Changing an antibody Fv against a bacterial HicA family toxin

The target, a HicA family toxin from a type II toxin-antitoxin system: MSAGLPAITGPELIKLLKKDGWEERGNRATHGISLTKTLPNGRTRTTIIPTKSRSLPTGTLKAILSSKQTGLGREGFQELLNRG

The starting Fv: VH: EVQLQESGPSLVKPSQTLSLTCSVTGDSVTSHYQSWIRKFPGNKLEYMGYINTKGGTNYHPSLKSRISITRDTSKNQYYLQLNSVTTEDTATYYCASYGLVVWGAGTTVTVSS VL: DIVLTQSPATLSVTPGDSVSLSCRASQSVRAELHWYQQKSHESPRLLIKYADELQSGIPSRFSGSGSGTDFTLSINSVETEDFGMYFCQQILRLPITFGGGTKLEIK

A model of the two together, with the target as the first chain:
């Protein structure tokens, strides 16, 4: 059984999300950078990624990966990490 | 309140073109992706395609050679054309918007000689 | 194309029963899966979006779960108004596809 989620910083995660088609919104959010992605049916997903240089807390990363935000989950996150 | 209403013929002969109109009220036809979906006898659904906010289209690959989705912003309508129909195109056709939250009532089209 | 396989094809129940409907994707759709209900002579109605998010106005007896390839729609204590067809839909990859449906009928 794999352990917990791999560690990642906000800036590293933003880079991966942009490769997955996420785009920055025009305005910076108070707590980080807001990213959006338009899905094939026209709906959008939104997430806010903290930009501190240290690794994201596990709870924060889980929330970002959840169905409420990016919808990537553990599997989707690992796919993005494998792509580099 | 946003509403969608399909209109067009209920009977089309094989080899002809099926043309349907979706009239949009309560919002602009350019504000969201506008979709066409059909339900075959036997309750199978097929997502036929969409026209996006910028007028770009995407079609189901099985229909790509025969389908066209267009719009008229001045009439606040969008359209389905399906060329060279066969009896296998007999279905209830729906227009839908808002990521398939808002649907028209559907219009049943029979393809028969 | 991503194929969505729903099972069972038909589910016969008595009102008050709790049921689970399955949708399996041929490849991961992450959390990009929606559930619709369609009663006779009505248009489809969105029930659950993004695998587990209840659409506004839908009774709380409906819930969704799953991610990746395996998804479940659950109805706790089926009511007579719940009989009809249920479809899953994936929106991760084009073409957008629907499952074949599950008919929920009265026993």
């Amino acid at each position: 059984m794999s352990a917990g989620l791999p560690a990642i910083t906000g800036p590293e995660l933003i880079k991966l999300l942009k490769k997955d088609g996420w785009e920055e919104r025009g305005n910076r959010a108070t707590h980080g950078i807001s990213l959006t992605k338009t899905l094939p049916n026209g709906r959008t997903r939104t997430t806010i990624i903290p930009t501190k240089s240290r690794s994201l807390p596990t709870g924060t990363l889980k929330a970002i990966l959840s169905s409420k935000q990016t919808g990537l989950g553990r599997e989707g996150f690992q796919e993005l990490l494998n792509r580099g | 309140e946003v509403q969608l209403q399909e209109s067009g013929p209920s009977l089309v002969k094989p080899s002809q073109t099926l043309s349907l109109t979706c009239s949009v009220t309560g919002d602009s036809v350019t504000s969201h992706y506008q979709s066409w979906i059909r339900k075959f006898p036997g309750n199978k659904l097929e997502y036929m395609g969409y026209i996006n906010t910028k007028g770009g289209t995407n079609y189901h690959p099985s229909l790509k050679s025969r389908i066209s989705i267009t719009r008229d912003t001045s009439k606040n309508q969008y359209y389905l054309q399906l060329n060279s129909v066969t009896t296998e195109d007999t279905a209830t056709y729906y227009c839908a918007s808002y990521g398939l939250v808002v649907w028209g009532a559907g219009t049943t089209v029979t393809v028969s000689s | 194309d991503i194929v969505l396989t729903q099972s069972p094809a038909t589910l016969s129940v008595t009102p008050g029963d709790s049921v689970s409907l399955s949708c399996r994707a041929s490849q991961s759709v992450r959390a990009e899966l929606h559930w619709y209900q369609q009663k006779s002579h009505e248009s489809p109605r969105l029930l659950i979006k993004y695998a587990d998010e209840l659409q506004s106005g839908i009774p709380s007896r409906f819930s969704g779960s799953g991610s990746g390839t395996d998804f479940t729609l659950s109805i706790n204590s089926v009511e007579t108004e719940d009989f009809g067809m249920y479809f899953c839909q994936q929106i991760l990859r084009l073409p957008i596809t629907f499952g074949g449906g599950t008919k929920l009928e009265i026993k």

The site included the target's strand and loop stretch from K37 to R45, the region from L65 to G73, and the helical residues D20, E75, E79, L80 and R83. Numbering is sequential along each chain, so antibody positions do not follow a standard scheme. Residues marked heavy or light belong to the Fv, and all others to the target.

All structures and binding effects here were computed, and none was measured. Each variant was compared with the parent sequence, meaning the best design up to that point.

Light R30→S, in CDR-L1, gave a poorer predicted binder. The arginine had formed salt bridges with D20 and E79 and rested against L72, despite the positive K37 and R83 nearby. Serine has neither the charge nor the reach for that job, which may explain why the model could not place this variant reliably.

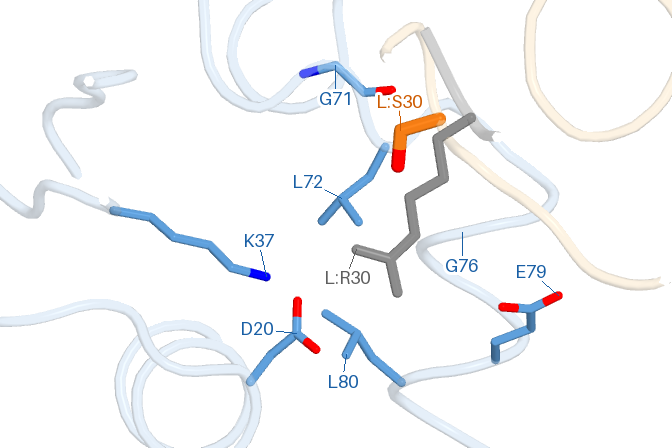
Light R30→S near target D20, L72 and E79, with the old side chain gray, the new one orange and the target's residues blue. The close-ups each come from a single predicted structure, whose polar contacts are dashed; the text counts only contacts that most of the models share.

Heavy Y33→S in CDR-H1, together with light L92→Q in CDR-L3, ranked worse. The tyrosine had lain against N41 and G42, while the leucine only grazed P40. The variant's pose was uncertain, and although losing the ring's contacts is a plausible cause, the two changes could not be separated.

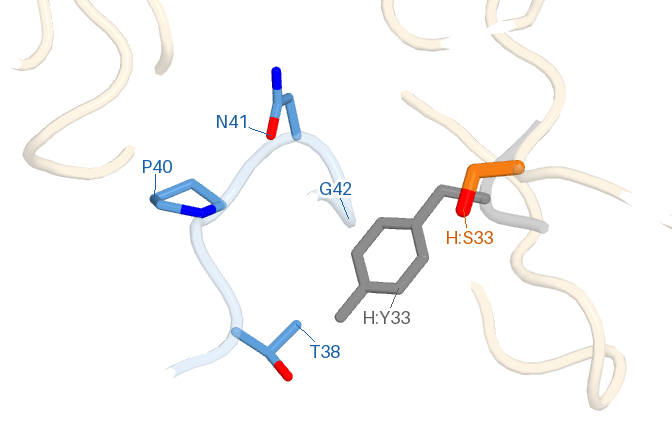
Heavy Y33→S beside target P40, N41 and G42.

Light R30→W was predicted to diminish binding. Tryptophan offered plenty of surface for L72 but no charge for D20 and E79, and no dependable pose emerged. With both a small and a large neutral residue doing worse, the positive charge probably mattered.

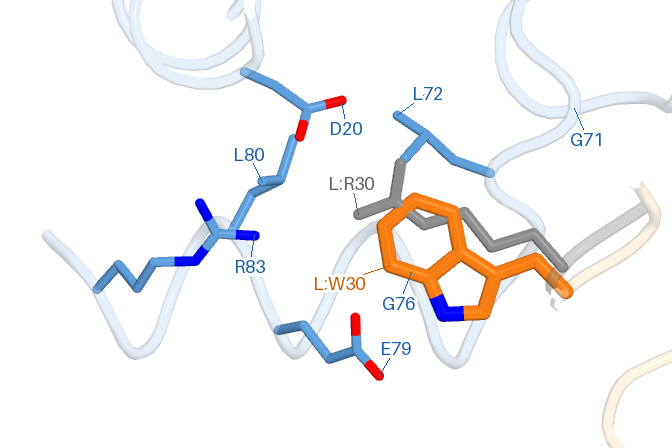
Light R30→W, overlaid on the parent's pose, near target D20, L72, E79 and R83.

The predicted effect of light I96→S, in CDR-L3, was negative. Isoleucine had packed against P40 and N41, and a small polar serine would probably leave that part of the loop uncovered. The model was unsure how this variant sat, so its contacts could not confirm this.

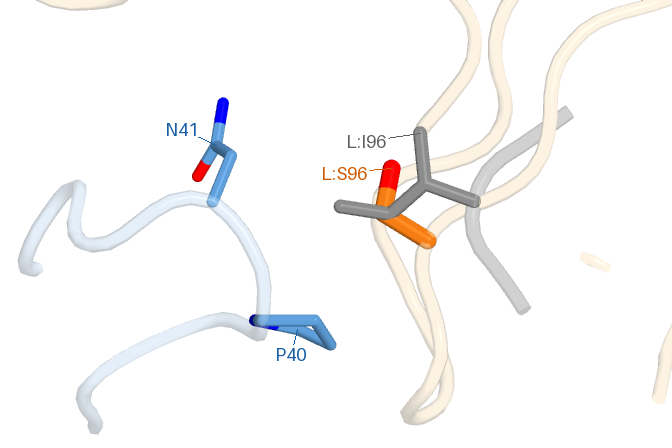
Light I96→S beside target P40 and N41.

Heavy Y33→V made the Fv less likely to bind, by the model. Again there was no trustworthy pose, but this time position 33 had changed alone. Short, branched valine presumably could not reach across N41 and G42 as tyrosine had.

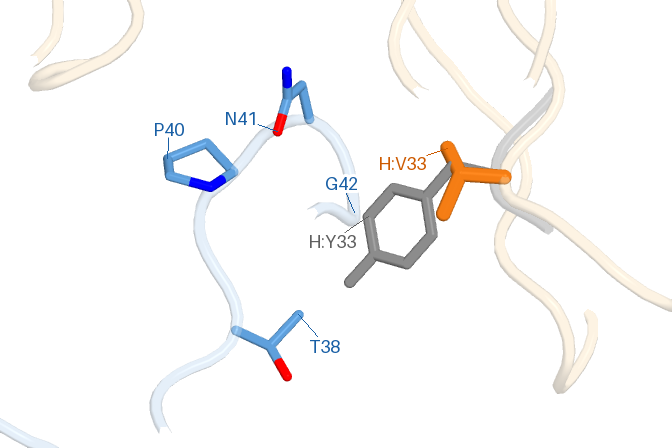
Heavy Y33→V, overlaid on the parent's pose, beside target P40, N41 and G42.

Light A31→G in CDR-L1 with light D52→E in CDR-L2 ranked about level with the parent sequence. Glycine gave up alanine's packing on S67 and only brushed R45 and G71, while glutamate kept the hydrogen bond that aspartate had made to S67. The pair was tolerated but not kept.

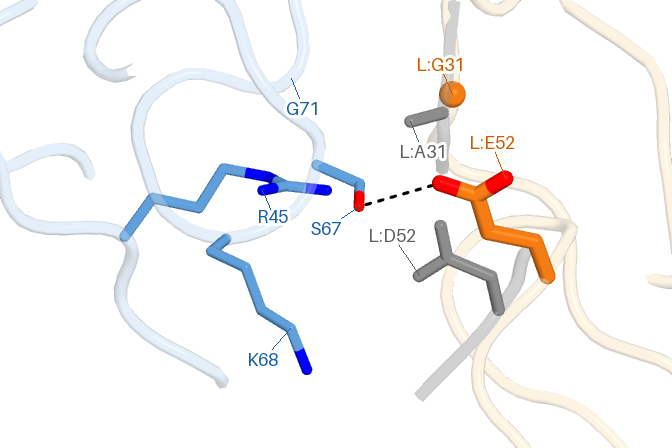
Light A31→G and D52→E near target R45, S67, K68 and G71.

Light S28→Y, in CDR-L1, left predicted binding essentially unchanged. Serine had hardly reached E75, whereas tyrosine packed on E75 and G76 and hydrogen-bonded to the backbone of L72 and G76. The contacts did not explain why this brought no gain, and the serine stayed.

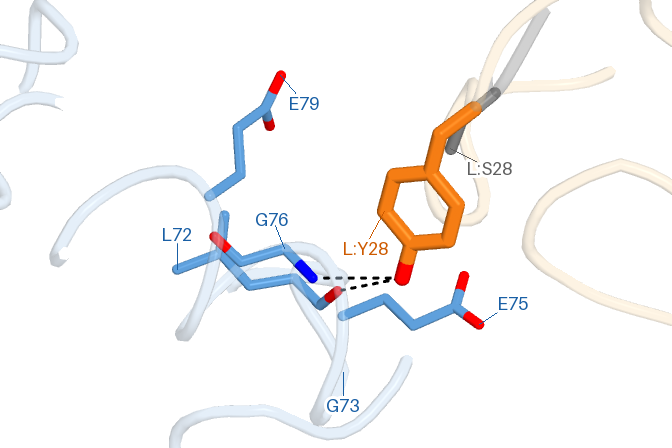
Light S28→Y near target L72, E75 and G76.

Light A31→M was predicted to boost binding. Alanine had touched only S67, and methionine kept that contact while extending to G71. Glycine leaves its backbone exposed, and a long, flexible, nonpolar side chain was probably well suited to covering it. This variant became the parent sequence.

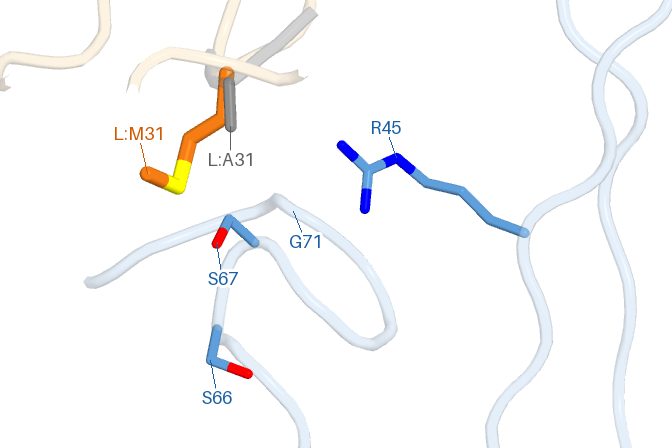
Light A31→M near target S67 and G71.

Light D52→P gave a better predicted binder. Aspartate's hydrogen bond to S67 was replaced by packing from the proline ring, and neighbouring light E53 gained packing against K68. Proline restricts the backbone, so it may have held CDR-L2 in a shape that presented the glutamate well. The change was carried forward alongside light M31.

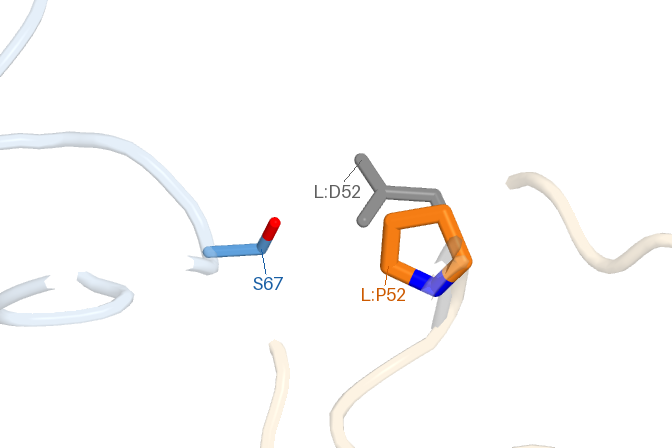
Light D52→P beside target S67.

Light P52→T with light E53→Y ranked far worse. Threonine scarcely met S67, where proline had packed. The glutamate had hydrogen-bonded to S67, packed on S67 and K68 and formed a salt bridge with K68, and of all this tyrosine kept only the S67 packing. Losing the charge pair was a likely contributor, though neither change was tested alone.

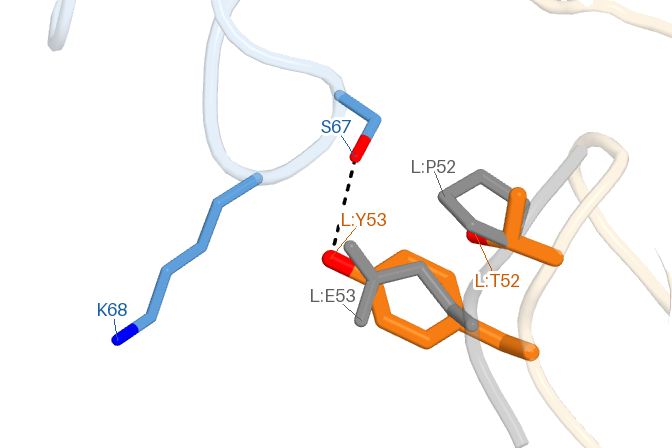
Light P52→T and E53→Y beside target S67 and K68.

For heavy Y33→G with light Y50→E, in CDR-L2, the predicted effect was negative. Glycine made no lasting contact with the target. Light Y50 had packed on L39 and R45 and hydrogen-bonded to R43; glutamate formed a salt bridge with R43 and still lay against R45, but left L39. Light E53 also lost its packing on S67 and K68, and light R93 came near the similarly charged R83. One new salt bridge apparently could not offset these combined costs.

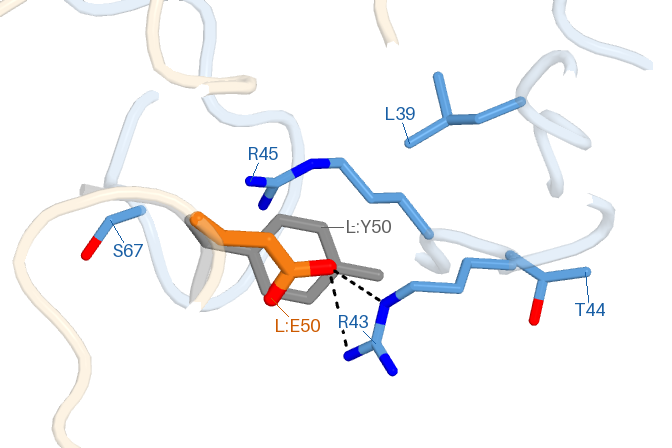
Light Y50→E near target L39, R43 and R45.

Light S28→P made no appreciable difference to the ranking. In this parent the serine only skimmed E79, and proline had no persistent contact. Like the earlier tyrosine, it suggested a tolerant position at the edge of the interface, and it was not adopted.

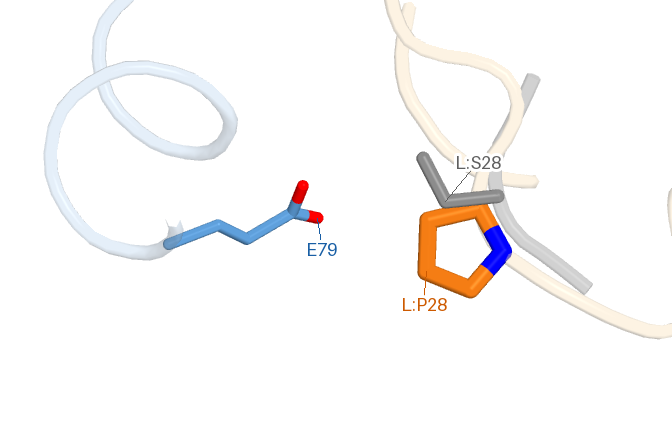
Light S28→P near target E79.

Heavy Y33→Q with light L92→M produced a far better predicted binder. Glutamine gave up tyrosine's packing on N41, kept that on G42, and added a hydrogen bond to the backbone of P40. Methionine, like leucine, made only glancing contact with P40. Glutamine combines reach with a polar tip, a combination that serine, valine and glycine lack, so it offered the more visible explanation. No variant isolated it, however, and both changes entered the parent sequence.

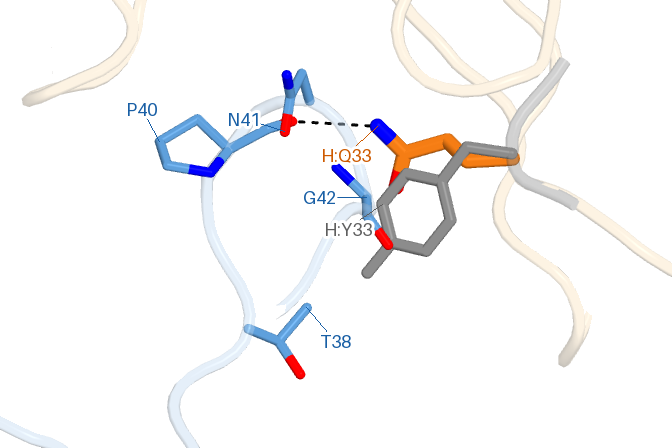
Heavy Y33→Q beside target P40, N41 and G42.

Light M31→Q ranked worse. Glutamine still packed on S67 and added a hydrogen bond to its backbone, but the G71 contact disappeared, as did the packing of light I91 on L39. Since the two side chains are similar in length, nonpolar coverage seemed more useful here than an extra hydrogen bond.

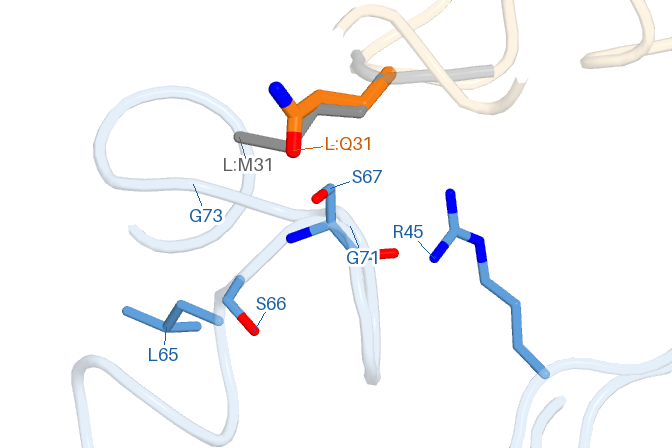
Light M31→Q near target S67 and G71.

Light M31→N with light Y50→I was much less likely to bind, by the model. Asparagine hydrogen-bonded to the G71 backbone but lost methionine's packing on S67 and G71. Isoleucine lay against R43 and R45, without tyrosine's contact with L39. Heavy L100 picked up packing on N41, but light E32 stopped packing on R45, light P52 stopped packing on S67, and light E53 lost its hydrogen bond to S67. The pair seemed to unsettle the light chain's fit broadly, with each change's share unknown.

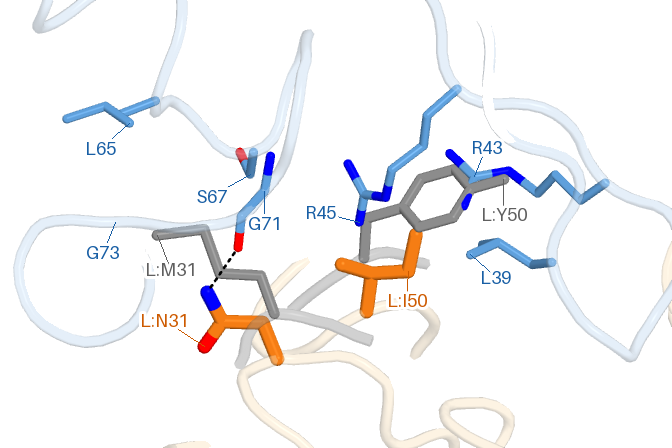
Light M31→N and Y50→I near target L39, R43, R45, S67 and G71.

The best design overall carried heavy Y33→Q and light A31→M, D52→P and L92→M. It ranked far better than the start, and its modelled interface was confident.

The final sequence: VH: EVQLQESGPSLVKPSQTLSLTCSVTGDSVTSHQQSWIRKFPGNKLEYMGYINTKGGTNYHPSLKSRISITRDTSKNQYYLQLNSVTTEDTATYYCASYGLVVWGAGTTVTVSS VL: DIVLTQSPATLSVTPGDSVSLSCRASQSVRMELHWYQQKSHESPRLLIKYAPELQSGIPSRFSGSGSGTDFTLSINSVETEDFGMYFCQQIMRLPITFGGGTKLEIK

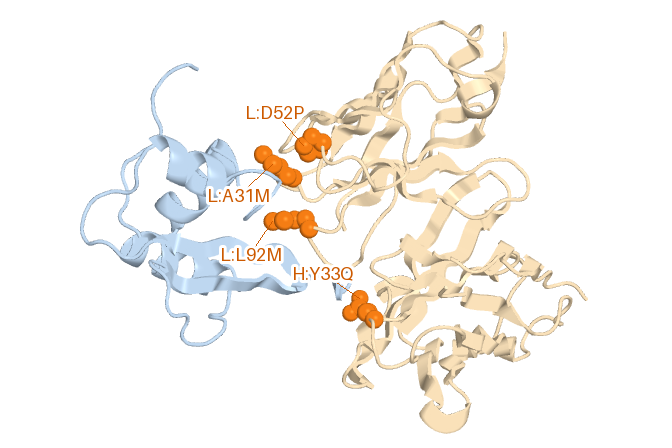
The whole final complex, with the target pale blue, the binder pale orange and the side chains that differ from the start as orange spheres.

For this target, the predictions favored a long, positive side chain at light 30, facing D20 and E79. Around S67, K68 and G71, they favored nonpolar methionine at light 31 and proline at light 52, with glutamate at light 53 pairing with the lysine. L39 and R45 were covered by light Y50 and by light E32, which also formed a salt bridge with R45, although E32 was never varied.

At the loop from P40 to G42, the predictions favored glutamine at heavy 33, tested only with light M92, and nonpolar packing from light I96. Light I91 and L94 added packing there and the heavy Y98 backbone hydrogen-bonded to R43, but these three went untested. Light 28 offered little predicted gain.

The changes to avoid, by the model, were neutral replacements at light 30, short side chains at heavy 33, serine at light 96 and polar amides in place of light M31. Replacing light Y50 or E53 also looked risky, though that evidence came only from paired changes.